Interviewer: The target is a YdhG-like domain-containing protein from Lactobacillaceae: MKKYNQIEDYLADLAPMQLEVVQIMRELLLDAAPGASEVISYNMPAIKQNGQVLVYFAATKSHLGFYPTAAPIVAFADRLQNYETSKGTIKIPYDRPLPVKLIRDIVAYRIGQAGGAKK

The starting nanobody, numbered sequentially along its chain, is: QVQLVESGGGLVQPGGSLRLSCAASGRLFSIYVINWVRQPPGKGLEWVSGIGGHGGKAVYADSVEGRFTIIRDNDKKMVYLQMTSLKTEDTAVYYCAKDKLNEWFGSGDFESEGQGTQVTVSS

Folding the sequences together gives this model.
């Protein structure tokens, strides 16, 4: 199994359509979490802030996997009805746009958890 | 945030062709579905077409399908609406817009800062 040390190595293995979706997701997540850094964690892209990974994401054959941990999936259940989910996983089909506001709100929720911020 | 400015409108005869341009500036252009919406004289806004940032999926209102083509160039931060077989009912101010939610093509919560571009189809 190929191990990635940096995000550029991960991107190099993606099909063109997967690469486009991942690049859009990277741009969105870095904007949603100002000051966060990109890392490889569990052999996939992740966004890290203040020593904690906020979210992970990975291209699969059929969808973009978004992994914000279990708590946001419970908290946002009413807004996730049109997505297939499991514990810690939201599946975003490639034939739908990335849900910009939903993703931003989930990241904000994760930031609040990680920092202990009230909101 | 992305800012969108329309151009390319004008006066054309029925059956004619025209290409509208939407120039983007700012951040995050590639993440949004970009839409054309229009306002016919004396009417409300009508969604015309949208194109996604990834995969380039284009969707059209029934009234324009087969006649209009939406094209996106992320490198140049441009979206175009190529209009052919124009009819008098296509007369409208055309706006380029994004949807803040971005969850579905044509979802209807559009945001535009441009003044639009007038298309007039008249003999």
């Amino acid at each position: 199994m190929k191990k990635y040390n940096q995000i550029e190595d991960y991107l190099a293995d993606l099909a063109p359509m997967q690469l486009e979706v991942v690049q859009i997701m990277r741009e969105l997540l870095l904007d949603a979490a100002p000051g966060a850094s990109e890392v490889i964690s569990y052999n996939m892209p992740a966004i890290k802030q203040n020593g904690q990974v906020l979210v992970y994401f990975a291209a699969t054959k059929s969808h973009l996997g978004f992994y914000p941990t279990a708590a946001p999936i419970v908290a946002f259940a009413d807004r996730l009805q049109n997505y297939e989910t499991s514990k810690g996983t939201i599946k975003i089909p490639y034939d739908r746009p990335l849900p910009v506001k939903l993703i931003r709100d989930i990241v904000a929720y994760r930031i609040g958890q990680a920092g202990g911020a009230k909101k | 945030q992305v800012q969108l400015v329309e151009s390319g409108g004008g006066l054309v005869q029925p059956g004619g062709s025209l290409r509208l341009s939407c120039a983007a500036s700012g951040r995050l252009f590639s993440i949004y579905v970009i839409n054309w919406v229009r306002q016919p004289p004396g009417k409300g806004l009508e969604w015309v077409s949208g194109i996604g940032g990834h995969g380039g999926k284009a969707v059209y209102a029934d009234s324009v399908e087969g006649r209009f083509t939406i094209i996106r160039d992320n490198d140049k931060k441009m979206v175009y609406l190529q209009m052919t077989s124009l009819k008098t009912e296509d007369t409208a101010v055309y706006y380029c817009a994004k949807d803040k939610l971005n969850e579905w093509f044509g979802s209807g919560d559009f945001e535009s800062e441009g003044q639009g571009t007038q298309v007039t189809v008249s003999s």

All structures and binding outcomes here are computed predictions, not measurements.

What does Y32Q do to the binder?

Designer: The variant is predicted to bind far worse. Binder Y32 rests against target V100, and with glutamine there the complex cannot be placed reliably. That hydrophobic spot probably suits an aromatic ring better than a flexible, polar amide.

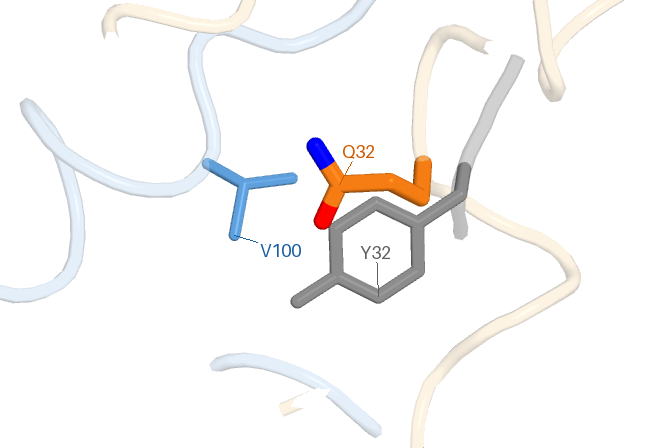
Y32Q beside target V100, with the old side chain in gray, the new one in orange and target residues in blue. Here and below, any dashes link polar atoms that lie close in one sampled model; a bond that most other predictions lack is treated as absent in the text.

Interviewer: How does L101Y fare?

Designer: It underperforms badly in silico. Binder L101 makes a backbone-to-backbone hydrogen bond with target V100 and leans on target K101. The tyrosine variant has no dependable binding arrangement, so the contacts cannot show what goes amiss.

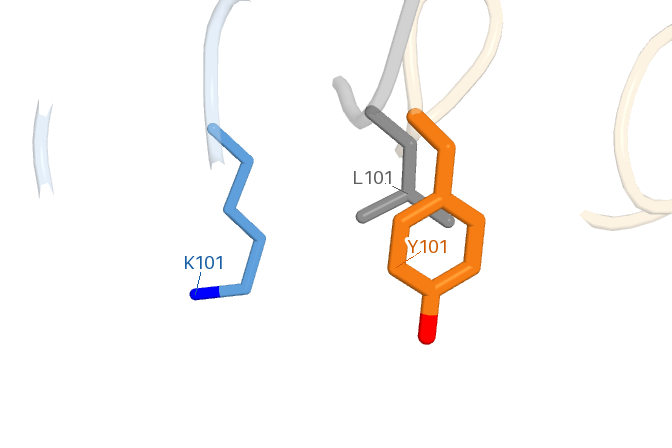
L101Y next to target K101.

Interviewer: And L28N?

Designer: Predicted binding is much weaker. The binder's leucine lies against E27 and D31 on a target helix, whereas asparagine leaves the docking uncertain. Even charged residues have carbon stems, which leucine may cover better than a polar side chain can.

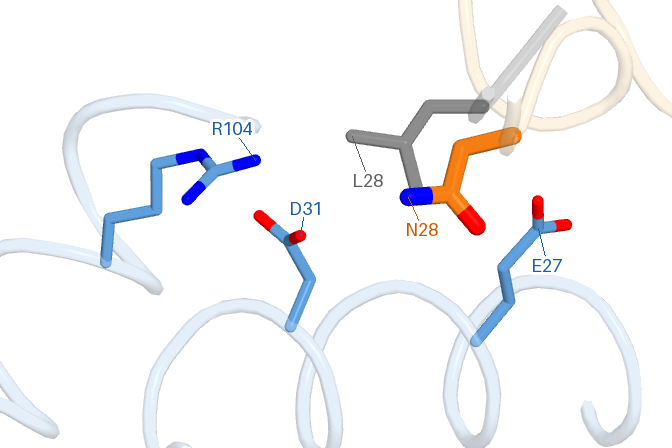
L28N laid onto the working design's pose, with target E27, D31 and R104.

Interviewer: What about L101D?

Designer: This variant is predicted to bind far more weakly. Aspartate keeps neither the backbone bond to target V100 nor the contact with target K101. Nearby, binder E103 leaves target P99, and binder W104 shifts from target N82 and R96 to P97, suggesting that the whole binder loop is disturbed.

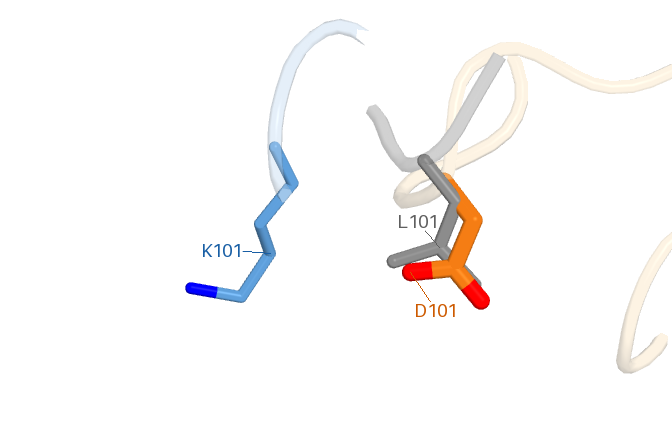
L101D alongside target K101.

Interviewer: What happens with E103S?

Designer: It underperforms in silico by a wide margin. Binder E103 sits against target P99, and with serine no trustworthy complex emerges. Serine may simply be too short to reach the proline ring.

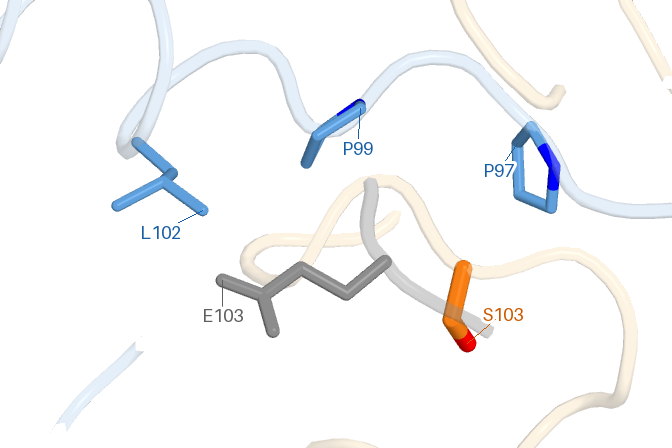
E103S laid onto the working design's pose, with target P97, P99 and L102.

Interviewer: How does S30T compare?

Designer: It is predicted to bind better and becomes the working design. Threonine keeps serine's hydrogen bond to target E27, while binder F105 gains contact with target R96. The added methyl group might steady the local shape, though the contacts do not clearly explain the gain.

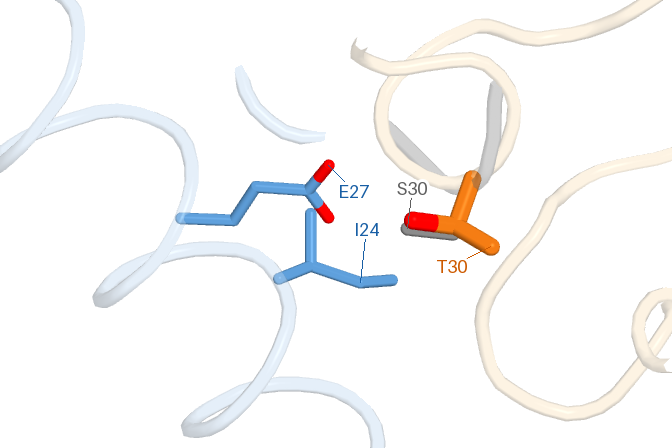
S30T near target I24 and E27.

Interviewer: What does G52M do on that background?

Designer: It outperforms in silico, so it is carried forward too. Glycine has no lasting contact with the target, but methionine reaches D95, R96 and P97 in a target loop, plausibly filling empty space with its flexible, nonpolar chain. There is a trade: binder F105 loses target R96 and P97, and binder W104 exchanges target N82 for P97.

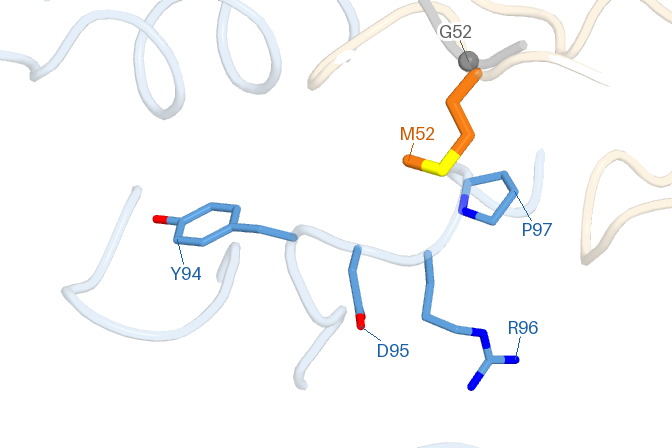
G52M with target Y94, D95, R96 and P97.

Interviewer: And L101D, with S30T+G52M in place?

Designer: Predicted binding is about the same, and the edit is not kept. This time aspartate preserves leucine's backbone bond to target V100 and its contact with target K101. Binder E103 adds a hydrogen bond to target Y83, and binder W104 moves from target P97 to N82. Perhaps an interface better supported elsewhere depends less on this side chain.

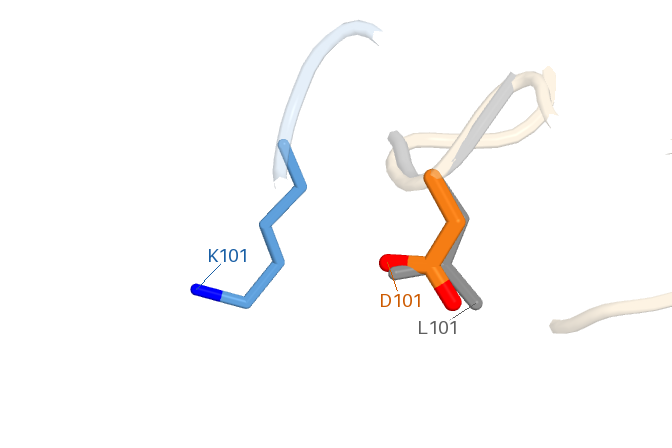
L101D shown with target K101.

Interviewer: What comes of M52E?

Designer: The variant is predicted to bind much worse. Methionine's fit against target D95, R96 and P97 gives way to a complex that cannot be modelled with confidence. A likely cause is putting a negative charge beside that aspartate and the nonpolar proline.

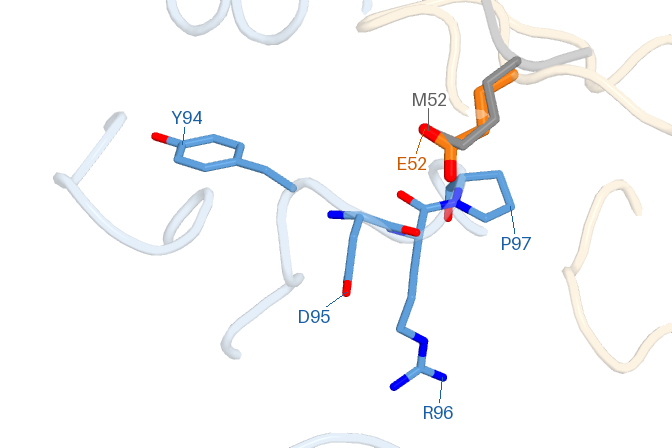
M52E beside target Y94, D95, R96 and P97.

Interviewer: Where does I31A land?

Designer: It is predicted to bind more tightly and joins the working design. Isoleucine presses on target I24, E27 and L28, while alanine only grazes target I24, L98 and V100. Meanwhile, the binder's L28 gains contact with the target's L28. The smaller residue may let its neighbours settle closer to the helix.

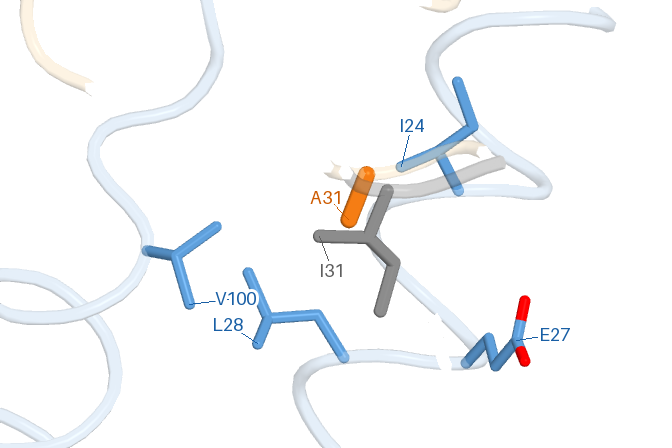
I31A among target I24, E27, L28 and V100.

Interviewer: What about V33F?

Designer: It underperforms in silico, so valine stays. Both side chains touch target P97, and the contacts alone do not explain the drop. The ring may be too bulky for that space.

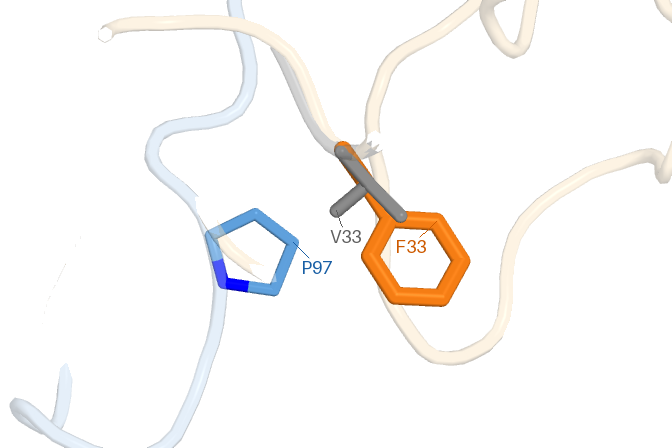
V33F next to target P97.

Interviewer: How does R27K do?

Designer: There is no real change in predicted binding, and arginine remains. Lysine forms the same salt bridge with target D31, so either positive side chain appears to serve.

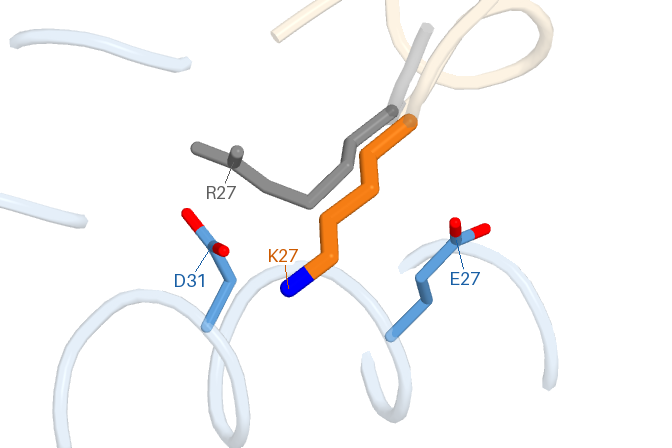
R27K with target E27 and D31.

Interviewer: And N102D?

Designer: It is predicted to bind far more weakly. Asparagine hydrogen-bonds to the backbone of target L98. Aspartate still touches target V100 but bonds to the backbone of target K101 instead. Binder L101 loses its hold on target V100 and K101, and binder E103 loses target P99. Asparagine's amide can donate a hydrogen bond, which a carboxylate cannot, and that probably keeps this binder loop aligned.

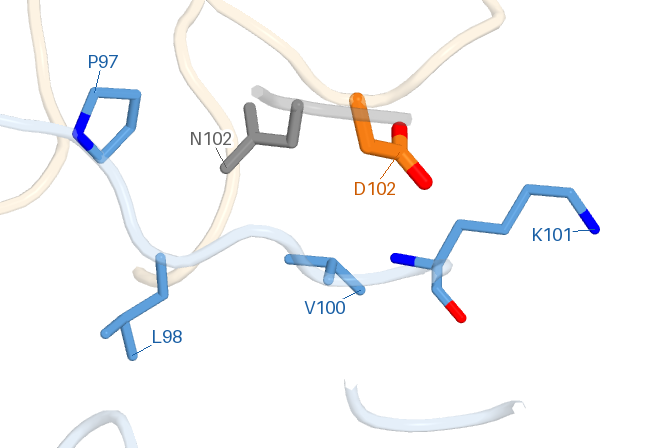
N102D near target P97, L98, V100 and K101.

Interviewer: What does L101Y do in the current working design?

Designer: It comes out roughly level in silico, and leucine is retained. Tyrosine maintains the backbone bond to target V100 and the contact with target K101, though binder W104 slips off target P97. As with aspartate, an edit that is costly in the starting design is tolerated in a later one.

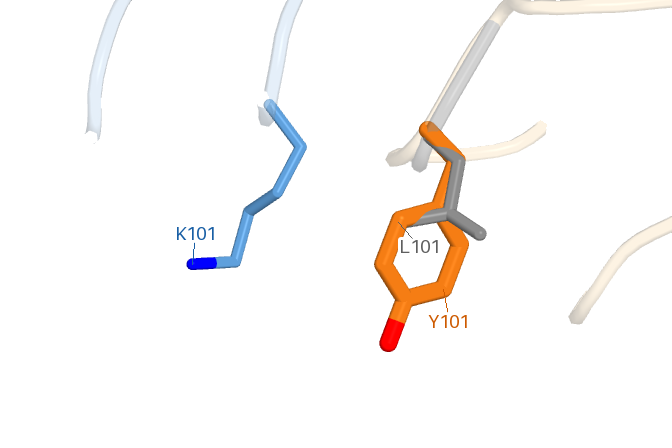
L101Y alongside target K101.

Interviewer: What is the result of E103M?

Designer: The variant is predicted to bind worse. Methionine keeps glutamate's contact with target P99 and adds target Y83, while binder W104 swaps target P97 for N82. The contacts give no clear reason, but since serine also fares poorly, glutamate's length and charge may both matter.

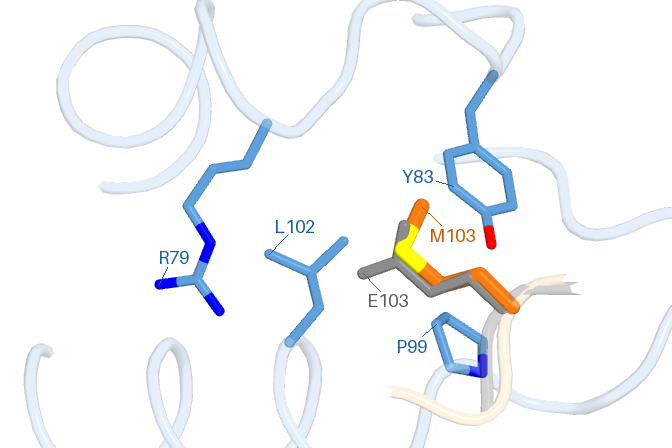
E103M with target R79, Y83, P99 and L102.

Interviewer: How about W104D?

Designer: Predicted binding is essentially unchanged, and tryptophan stays. Its ring lies against target R96 and P97, whereas aspartate merely brushes P97. Those ring contacts seem to contribute little, which fits how readily they shift between variants.

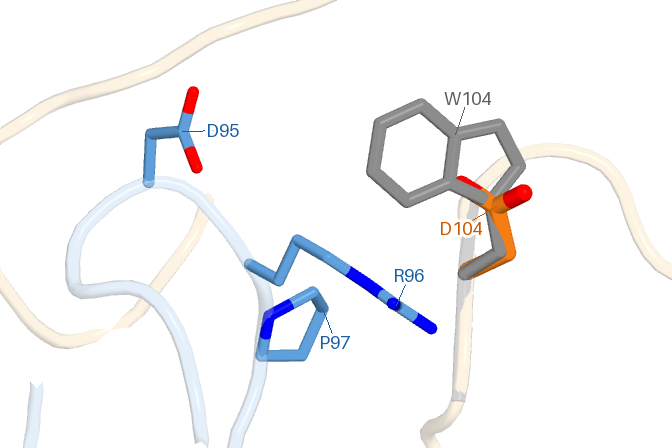
W104D beside target D95, R96 and P97.

Interviewer: And G55H?

Designer: It performs about equally in silico and is not adopted. Histidine retains glycine's backbone hydrogen bond to target E20 and also meets target Y94 and D95. There seems to be room for a side chain, with no evident benefit from this one.

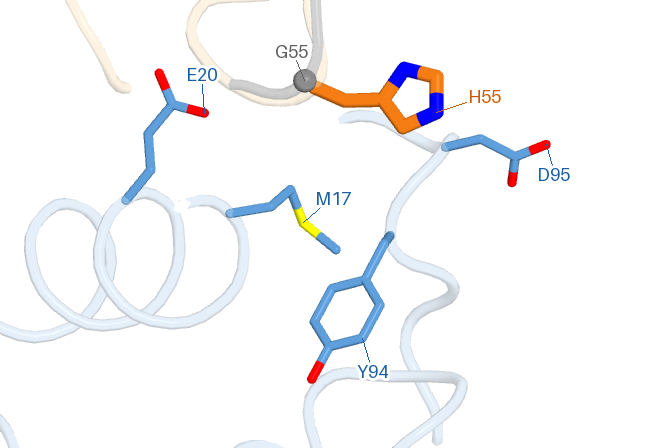
G55H near target M17, E20, Y94 and D95.

Interviewer: Which design is best overall?

Designer: The one carrying S30T+I31A+G52M, which is predicted to bind far better than the start and has a confidently modelled interface: QVQLVESGGGLVQPGGSLRLSCAASGRLFTAYVINWVRQPPGKGLEWVSGIMGHGGKAVYADSVEGRFTIIRDNDKKMVYLQMTSLKTEDTAVYYCAKDKLNEWFGSGDFESEGQGTQVTVSS

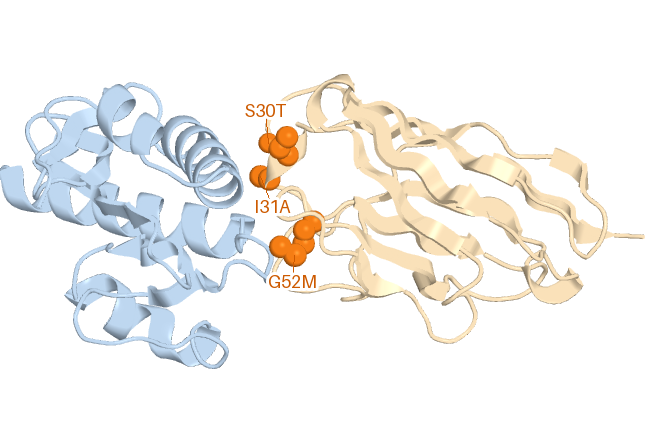
The whole final complex, with the target in pale blue, the binder in pale orange and the side chains that differ from the start as orange spheres.

Interviewer: What does this target want from a binder?

Designer: The predictions favor covering both the target's helical face from E20 to D31 and its stretch from Y94 to K101. Against the helix, they favor a positive residue at binder position 27 for target D31, leucine at 28, threonine at 30 and a small side chain at 31. In the final model, binder T30 rests on target I24 instead of bonding to target E27. Binder H54 spans both regions, though no variant tests it.

Along the other stretch, they favor a flexible, nonpolar methionine at binder position 52 and a compact valine at 33, both against target P97. They also favor aromatic binder Y32 on target V100, the amide of binder N102 at the backbone of target L98, and binder E103 on target P99. Binder positions 55 and 104 tolerate the edits tried, as does 101 when its backbone bond to target V100 survives.

The predictions argue against polar amides at binder positions 28 and 32, negative charge at 52 or 102, a bulky ring at 33, and serine or methionine at 103. They favor side chains that fit over side chains that merely touch more of the target.